# An antibody Fv against the KH-like domain of Der

The KH-like domain of the GTPase Der from Stenotrophomonas maltophilia posed a problem of mixed chemistry. At the chosen site, helices carried glutamate, lysine and arginine among nonpolar side chains, beside a proline-rich loop. A binder had to cover the nonpolar surface while compensating the polar groups for any water it displaced.

Target sequence: KTFTTSEVNKALEVAYETNPPPTIRGHVSKLRYVHPAGANPPTFIVHGTRLKELQESYKRYLENFFRKRFKLIGTPVSFIFREGT

Starting Fv sequence: VH: QVQLQQSGPRLVRPSQTLSLTCAISGDSADLSSAVWSWIRQSPSRGLEWLGRTFYNEEWTNDYAVSVKSRITVNPDTSRNQFTLQLNSVTPEDTALYYCARGGLSLRSGEGPAIRYWGQGTLVTVSS VL: QSALTQPASVSGSPGQSITISCTGTSSVIRYINYLNWYQQHPDKAPKVLLYEASERASGVSSRFSGSKSGNTASLTISGLQAEDQADYHCSSRLNPRTYVFGGGTKLTVL

A model of the two together, with the target as the first chain:
């Protein structure tokens, strides 16, 4: 299955609205946008700031959210987090 | 721009249901692209966020714990409006009620802040 | 609100700078970076001033600025003017899905 940039960004917007990253030691990761980047496994590249500080539990939340939204339950998905400076 | 126009009764008896409507006009014809909230204000409690609705494959509702058992927020995309229902009201529910629109948190420029507010409806709950 | 605490009132003279604090309790601290500030004149709906603690909303004067340190956010108004006399409210997420307002601060311009 292929994904449009529009639908994956909508997924990120709703995931963020439902559960935004919490503040960790005075800092917050900011997710800006996402685009699809491949299949086998489905791969999503998330761009933003301070993404190295993003908790593993939050990354798992995003994986599960996308897996459910795109009907990929039982399918590994890959997220790549890229910081802009 | 977006304009929010409220309507509904100004007097409600105790134990009844308070119902308010918020009609949206302007360039926000797609309700699914925003977060829609109800807030009330009273001298004793200040501003109180009551709840919101936003679209996630279906409409999602989040409510303040203080009213969660009595509140319903319903979007109506065909009429470009959303409603508040608050059941079993008491005089403690007397307040100035606002509907409001905020952006989705990732959208640029508006963030999660509540930028557009209705004119307010003062609702008195009294016998 | 008990989760966000503001001073009940502050005052200042035209031309001065003043600061209004908003201090979060434990449940709000994790979301202080999503805190908003609103200005409300009598008989009017609130108007957003700042979002994400320090970002000015469109059309808001640069006299309004925000900062945060630990569990406290601050709204600073420089070059105080008579029309700045209003109530000021902070708001933040109480948890991922719900929101809370502070009790409000009445600013008097003397």
């Amino acid at each position: 299955k292929t994904f449009t940039t529009s639908e994956v960004n909508k997924a990120l917007e709703v995931a963020y609205e439902t559960n935004p990253p919490p503040t960790i030691r005075g800092h917050v990761s900011k997710l800006r946008y996402v685009h699809p980047a491949g299949a086998n496994p489905p791969t999503f590249i998330v761009h933003g700031t301070r993404l190295k500080e993003l908790q593993e539990s939050y990354k798992r939340y995003l994986e599960n959210f996308f897996r459910k939204r795109f009907k990929l339950i039982g399918t590994p998905v890959s997220f790549i987090f890229r910081e802009g400076t | 721009q977006v304009q929010l126009q409220q309507s509904g009764p100004r007097l409600v008896r105790p134990s009844q249901t308070l119902s308010l409507t918020c009609a949206i006009s302007g360039d926000s014809a797609d309700l699914s692209s925003a977060v829609w909230s109800w807030i009330r204000q009273s001298p004793s409690r200040g501003l109180e966020w009551l709840g919101r609705t936003f679209y996630n494959e279906e409409w999602t509702n989040d409510y303040a714990v203080s009213v969660k058992s009595r509140i319903t927020v319903n979007p109506d995309t065909s009429r470009n409006q959303f409603t508040l229902q608050l059941n079993s009201v008491t005089p403690e529910d007397t307040a100035l009620y606002y509907c409001a629109r905020g952006g989705l948190s990732l959208r640029s420029g508006e963030g999660p802040a509540i930028r557009y507010w209705g004119q307010g409806t003062l609702v008195t709950v009294s016998s | 609100q008990s989760a966000l605490t503001q001073p009940a009132s502050v005052s200042g003279s035209p031309g001065q700078s003043i600061t209004i604090s908003c201090t979060g309790t434990s449940s709000v601290i994790r979301y202080i970076n999503y805190l908003n500030w609103y200005q409300q004149h009598p008989d009017k709906a609130p108007k957003v001033l700042l979002y994400e603690a320090s970002e000015r909303a469109s059309g808001v004067s640069s006299r309004f600025s925000g900062s945060k340190s630990g569990n406290t956010a601050s709204l600073t108004i420089s070059g105080l003017q008579a029309e700045d006399q209003a109530d000021y409210h902070c708001s933040s997420r109480l948890n991922p899905r719900t929101y809370v307002f502070g009790g409000g601060t009445k600013l008097t311009v003397l």

All structures and binding outcomes were computed from models of the complex, and none was measured. HC and LC mark residues of the binder's heavy and light chains, and numbering runs sequentially along each chain shown.

In the starting model, the heavy-chain loops gathered around the helix bearing target Glu13 and Glu17, while LC CDR1 lay against target Pro20 to Thr23.

## 1. HC Ser32 and HC Phe54

Mutating HC serine 32 to threonine and HC phenylalanine 54 to tyrosine improved predicted binding. The aromatic ring in CDR2 left target Glu17 to settle against Val14 and Thr18, and the backbone hydrogen bond from HC position 32, in CDR1, switched from target Lys10 to Arg69. HC Arg52 gave up its salt bridge to target Glu17 and bonded to the Thr18 backbone.

The methyl groups of valine and threonine plausibly suited a ring better than a glutamate did, although neither mutation was tested alone. This mutant became the running best.

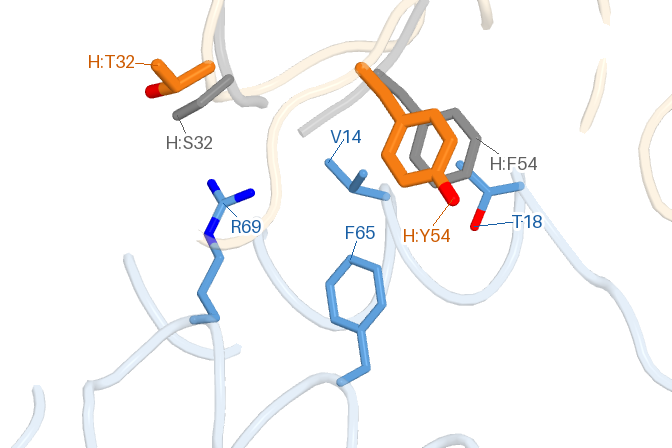
HC serine 32 to threonine and phenylalanine 54 to tyrosine, with the old binder laid onto the new pose, old side chains gray, new ones orange, and target Val14, Thr18, Phe65 and Arg69 blue. Only one of the repeated predictions is pictured each time, with dashes for its possible hydrogen bonds; the text goes by what most predictions agree on, which may be fewer bonds.

## 2. HC Leu104 and LC Arg93

With HC leucine 104 changed to glycine and LC arginine 93 to asparagine, the modelled interaction was undermined. The leucine had rested on target Glu13, while the arginine had bonded to the target Glu17 backbone and lain against Pro20. Their replacements only grazed Glu13 and Pro20. Both CDR3 loops had lost reach, and either loss could have been responsible. Neither mutation was kept.

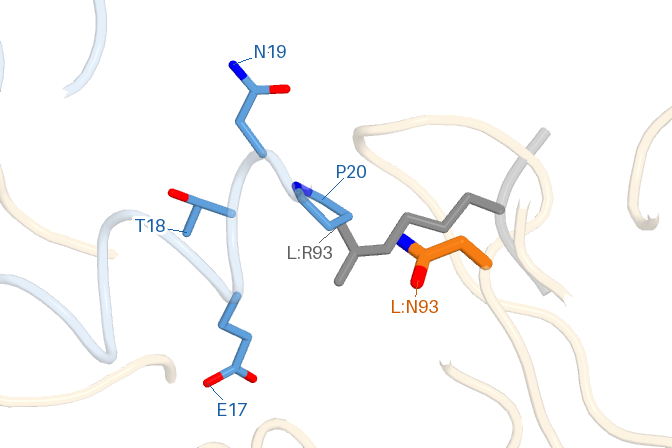
LC arginine 93 to asparagine, beside target Glu17 to Pro20.

## 3. HC Thr32 and HC Ser105

For this binder, HC threonine 32 to valine with HC serine 105 to glycine greatly hindered predicted binding. Valine preserved the backbone bond to target Arg69, and glycine removed only a faint contact with target Glu13. Elsewhere, hydrogen bonds from HC Leu106 to target Glu13 and from LC Asn33 to target Thr23 disappeared. Glycine may have loosened CDR3, but the direct contacts did not explain so large a loss. The pair was discarded.

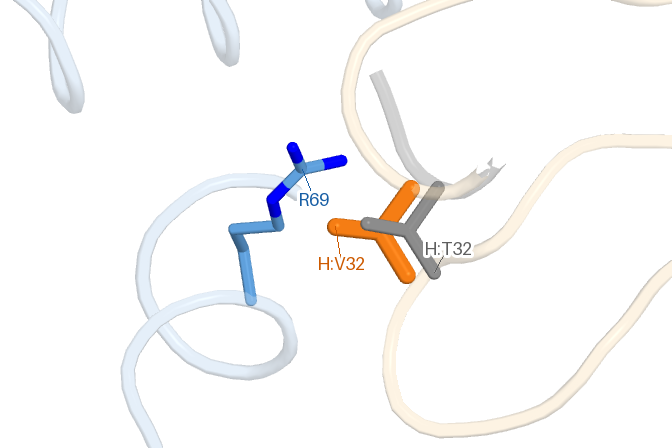
HC threonine 32 to valine, beside target Arg69.

## 4. HC Gly102 and LC Tyr31

The calculation placed HC glycine 102 to arginine with LC tyrosine 31 to tryptophan below the running best. Arginine turned a marginal CDR3 contact with target Glu17 into a salt bridge, and tryptophan brushed target Pro20 where tyrosine had lacked a steady partner. These gains left the decline unexplained, though fitting larger side chains or stripping water from a charge may have carried a cost. The running best stood.

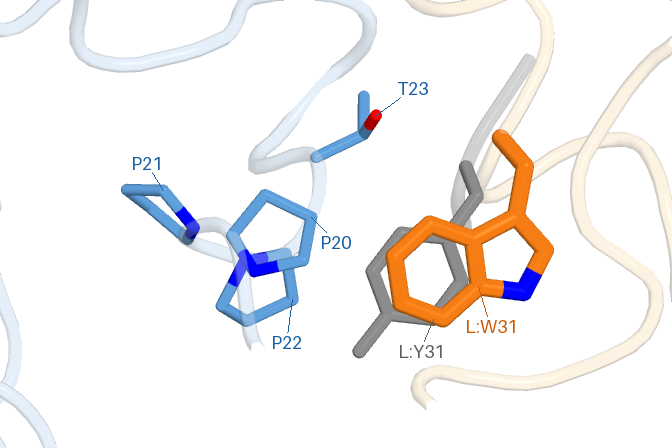
LC tyrosine 31 to tryptophan, near target Pro20 to Thr23.

## 5. HC Val35 and LC Tyr34

Judged against the running best, HC valine 35 to isoleucine with LC tyrosine 34 to histidine conferred sharply diminished predicted binding. Isoleucine extended the valine's contact with target Glu17 to Thr18. Histidine retained the hydrogen bond to the target Pro21 backbone and the contact with Pro20, but lost the packing against Pro21 and Val28. Poorer coverage of the loop or crowding at the helix could have accounted for the result. Both CDR1 mutations were dropped.

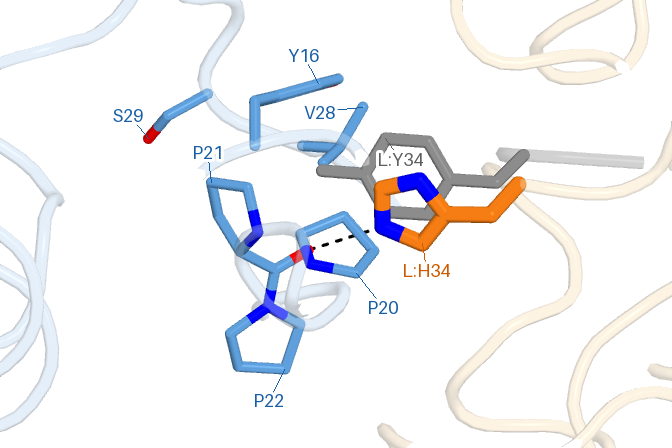
LC tyrosine 34 to histidine, with target Tyr16, Pro20, Pro21 and Val28.

## 6. HC Pro112 and LC Glu52

Changing HC proline 112 to aspartate and LC glutamate 52 to asparagine greatly weakened computed binding. The neutral amide in LC CDR2 touched target Val28 in place of the salt bridge to Lys30, which LC Glu55 took over. In HC CDR3, where proline had made no lasting contact, aspartate just reached target Glu17. Repulsion between those acids, or loss of proline's rigidity, may have contributed. The mutant was set aside.

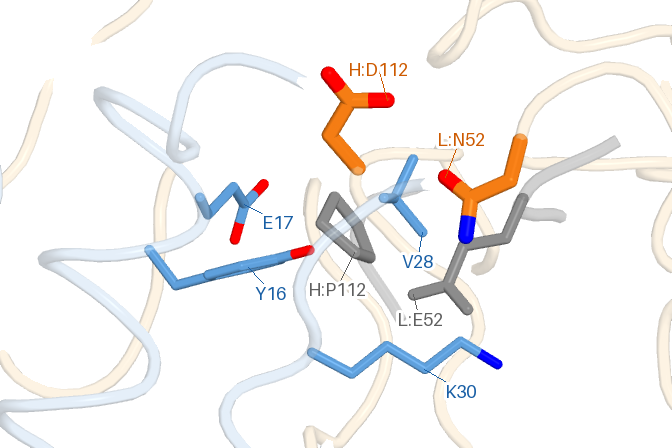
HC proline 112 to aspartate and LC glutamate 52 to asparagine, with target Tyr16, Glu17, Val28 and Lys30.

## 7. HC Ser33

Through the mutation of HC serine 33 to threonine, the predicted interaction was reinforced. This CDR1 residue lay against target Lys10 both before and after, so no new partner of its own explained the gain. Threonine kept the hydroxyl and added a methyl group, which may have fitted the lysine's hydrocarbon stem more closely or steadied the loop. The mutation joined those of mutant 1 in the running best.

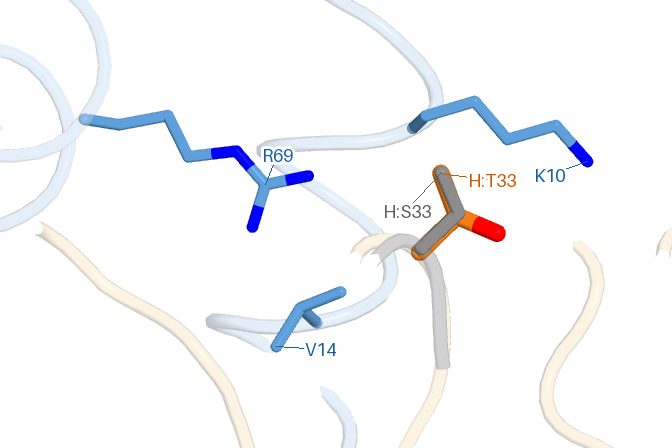
HC serine 33 to threonine, with target Lys10, Val14 and Arg69.

## 8. HC Tyr54 and LC Tyr34

In this background, HC tyrosine 54 to phenylalanine with LC tyrosine 34 to arginine severely hindered modelled binding. The HC ring withdrew from target Val14, Thr18 and Phe65 and returned to Glu17, while HC Thr33 lost target Lys10. The LC arginine kept the bond to the target Pro21 backbone and added one to Tyr16, but left Val28. Giving up nonpolar contacts on both chains was a plausible cause. Neither mutation was retained.

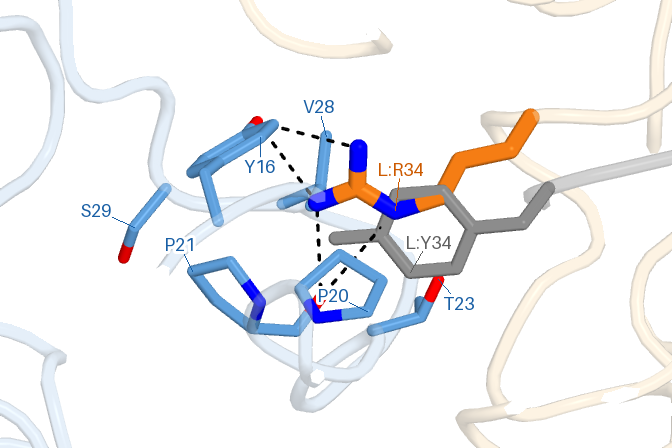
LC tyrosine 34 to arginine, with target Tyr16, Pro20, Pro21 and Val28.

## 9. HC Leu106

The prediction put HC leucine 106 to arginine far below the running best. This CDR3 leucine had nestled among target Asn9, Leu12, Glu13, Tyr16 and Arg32, with its backbone bonded to Glu13. Arginine held only Tyr16 and Arg32. The site appeared to favor a compact nonpolar group over a long cation, particularly with a target arginine alongside. Leucine stayed.

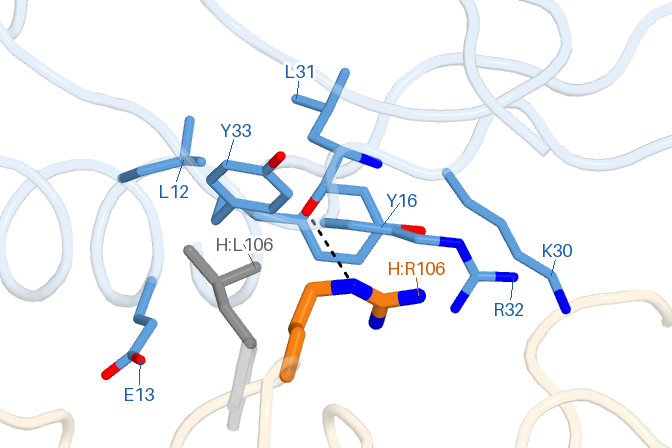
HC leucine 106 to arginine, among target Leu12, Glu13, Tyr16 and Arg32.

## 10. HC Arg52 and LC Tyr34

Compared with the running best, HC arginine 52 to lysine with LC tyrosine 34 to aspartate conferred no clear change in predicted binding. Lysine exchanged the arginine's hold on target Thr18 for a salt bridge to Glu17. Aspartate abandoned target Pro20, Pro21 and Val28 and hydrogen-bonded to Tyr16. The whole pose shifted, so new contacts may have offset the losses, without showing that either mutation was harmless alone. The running best was unchanged.

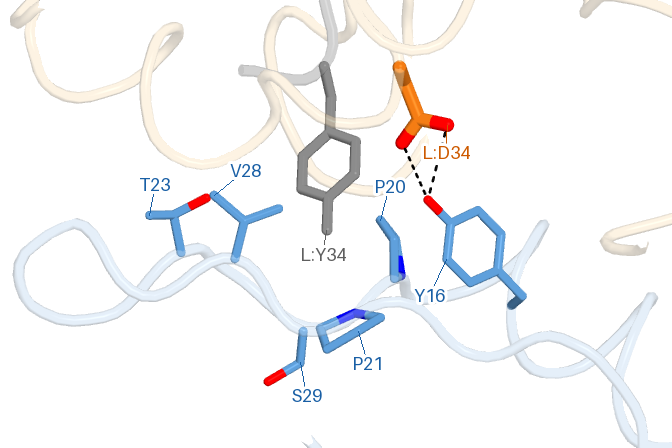
LC tyrosine 34 to aspartate, with target Tyr16, Pro20, Pro21 and Val28.

## 11. LC Arg93

Mutating LC arginine 93 to leucine weakened predicted binding. Leucine still met target Pro20 but could not replace the hydrogen bonds to the backbone of target Glu17 and Thr18, and the contacts of HC CDR3 rearranged. Together with the asparagine of mutant 2, this suggested a need for both length and hydrogen-bond donors at this position. Arginine was retained.

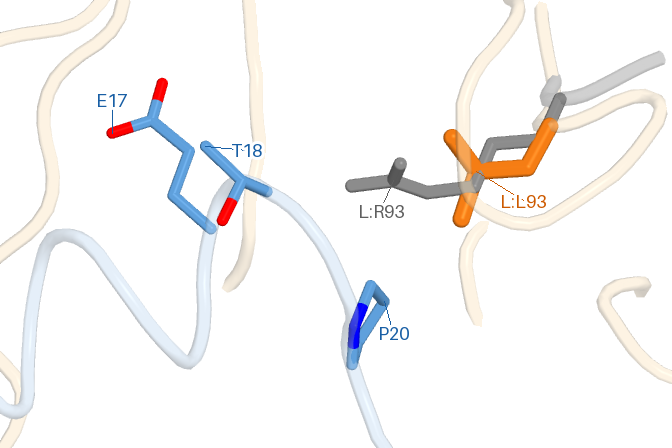
LC arginine 93 to leucine, beside target Glu17, Thr18 and Pro20.

## 12. HC Leu106 and LC Asn33

On changing HC leucine 106 to valine and LC asparagine 33 to valine, the computed interaction was undermined. Of the leucine's partners, the shorter valine reached only target Asn9. The LC valine kept target Val28 but lost the hydrogen bond and packing with Thr23. The two effects could not be separated, but the contacts suggested that nonpolar character without sufficient length was inadequate at HC position 106. The pair was not carried forward.

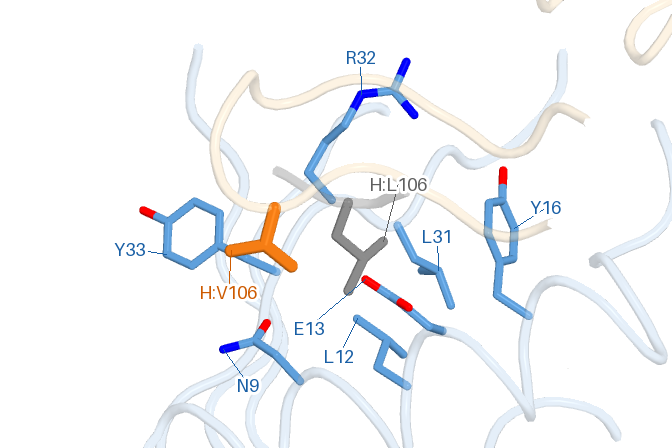
HC leucine 106 to valine, with target Asn9, Leu12, Glu13, Tyr16 and Arg32.

## 13. HC Asn56 and HC Arg107

For this binder, HC asparagine 56 to leucine with HC arginine 107 to asparagine was predicted to be roughly neutral. The CDR2 asparagine had bonded to the backbone of target Phe65 and Arg69, whereas leucine leaned on Phe65 and Lys68, perhaps trading polar bonds for nonpolar contact of similar worth. HC position 107 only skimmed target Glu13 in either form. Neither mutation was adopted.

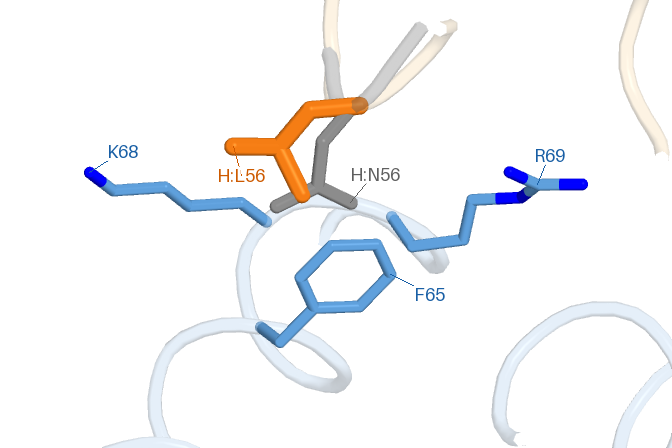
HC asparagine 56 to leucine, beside target Phe65, Lys68 and Arg69.

## 14. HC Tyr54 and LC Ser54

Modelling placed HC tyrosine 54 to phenylalanine with LC serine 54 to aspartate far below the running best. The ring again left target Val14, Thr18 and Phe65 for Glu17, and the pose shifted, separating HC Thr32 from target Arg69. The LC CDR2 position had no steady partner before or after. The missing hydroxyl was therefore the likelier cause, although a longer-range effect of the added charge remained possible. The mutant was discarded.

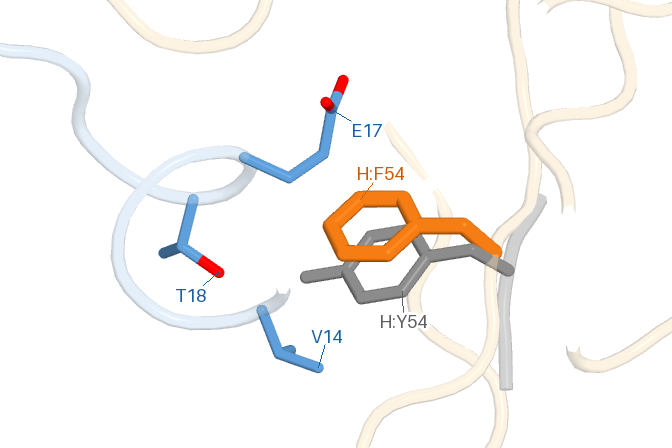
HC tyrosine 54 to phenylalanine near target Val14, Glu17 and Thr18, with the old binder laid onto the new pose.

## 15. HC Arg52

Relative to the running best, HC arginine 52 to proline conferred diminished predicted binding. Arginine had lain against target Thr18 and bonded to its backbone, whereas proline made no persistent contact. Unlike the lysine of mutant 10, proline had neither the reach nor a donor group to find another polar partner, and it may also have strained CDR2. Arginine remained.

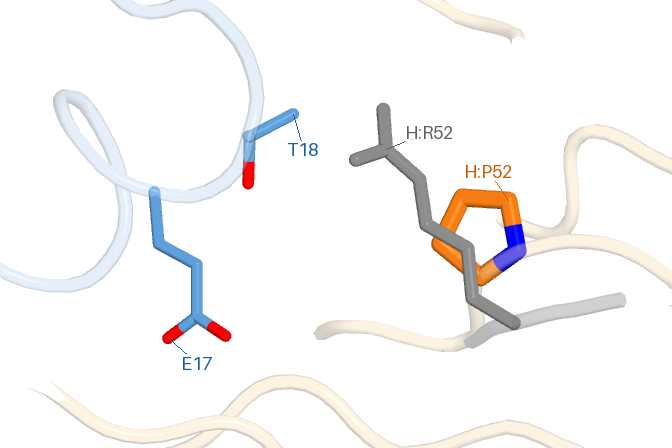
HC arginine 52 to proline, near target Glu17 and Thr18.

## 16. LC Asn33

Changing LC asparagine 33 to glutamine had no appreciable effect on computed binding. The longer amide lost the hydrogen bond to target Thr23, but still touched Thr23 and Val28 and now reached Gly26. The backbone of LC Arg30 also gained a bond to target Thr23, which may have balanced the exchange. The running best kept asparagine.

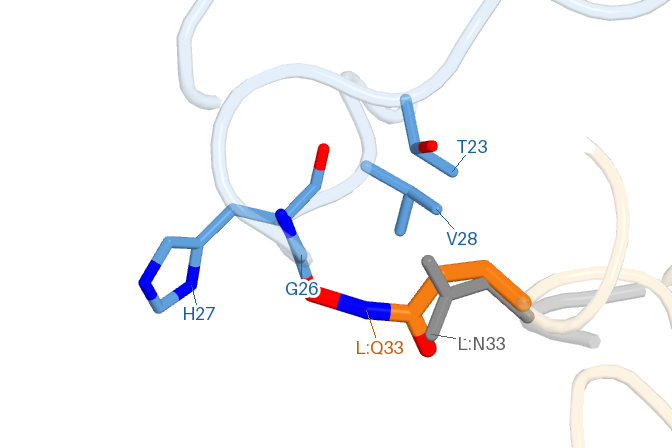
LC asparagine 33 to glutamine, with target Thr23, Gly26, His27 and Val28.

## 17. HC Thr33

With HC threonine 33 mutated to aspartate, the predicted interaction was severely undermined. Aspartate formed a salt bridge with target Lys10 where threonine had simply rested against it. The pose shifted, however, and HC Thr32 lost target Arg69 while HC Arg52 moved from target Thr18 to Glu17. A locally attractive charge pair seemed to have come at the expense of the wider fit. Threonine was kept.

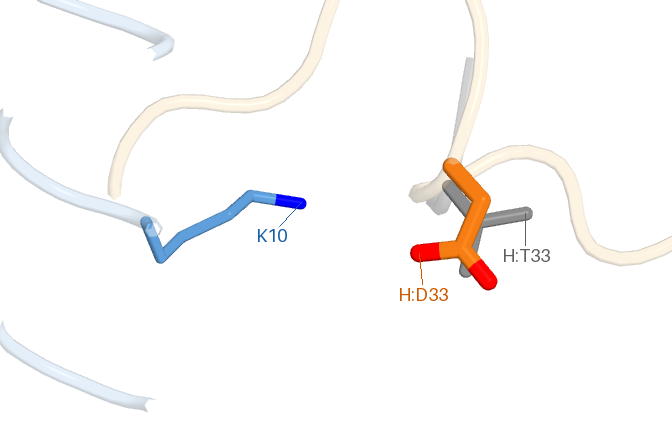
HC threonine 33 to aspartate beside target Lys10, with the old binder laid onto the new pose.

## The resulting design and the preferences of the site

The best design overall was mutant 7, which combined HC serine 32 to threonine, HC serine 33 to threonine and HC phenylalanine 54 to tyrosine. Its predicted binding was far better than that of the starting Fv, and its interface was modelled with confidence.

Final sequence: VH: QVQLQQSGPRLVRPSQTLSLTCAISGDSADLTTAVWSWIRQSPSRGLEWLGRTYYNEEWTNDYAVSVKSRITVNPDTSRNQFTLQLNSVTPEDTALYYCARGGLSLRSGEGPAIRYWGQGTLVTVSS VL: QSALTQPASVSGSPGQSITISCTGTSSVIRYINYLNWYQQHPDKAPKVLLYEASERASGVSSRFSGSKSGNTASLTISGLQAEDQADYHCSSRLNPRTYVFGGGTKLTVL

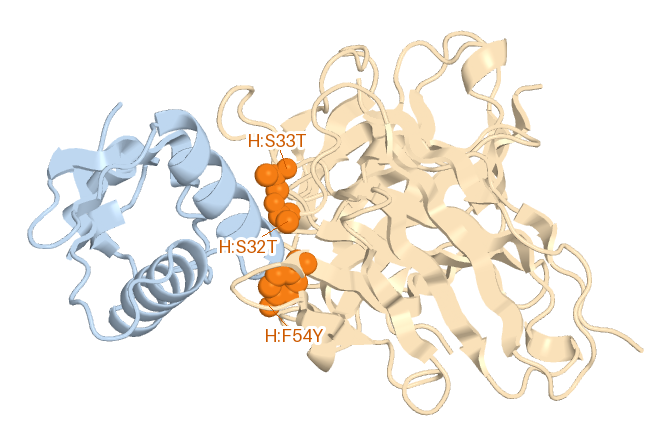
The whole final complex, with the target pale blue, the binder pale orange and the side chains that differ from the start as orange spheres.

Along the target helices, the predictions favored tyrosine at HC 54 against target Val14, Thr18 and Phe65, a small neutral threonine at HC 33 against target Lys10, and leucine at HC 106 among target Leu12, Glu13 and Tyr16. They also favored long hydrogen-bond donors at HC 52 and LC 93, where arginines reached the target backbone around Glu17 and Thr18. The support for HC Tyr54 came only from paired mutations, as did that for HC Thr32, HC Leu104, LC Tyr34 on the proline-rich loop and LC Glu52 opposite target Lys30. LC 33 tolerated a longer amide, and HC 56 and 107 tolerated joint replacement.

The predictions disfavored a positive charge at HC 106, a negative charge at HC 33, and mutants that shortened contacting CDR3 side chains or removed the HC Tyr54 hydroxyl. New salt bridges were no assurance of improvement. What the models rewarded at this charged site was the modest addition of methyl and hydroxyl groups, with nonpolar packing and backbone hydrogen bonds supporting the fit.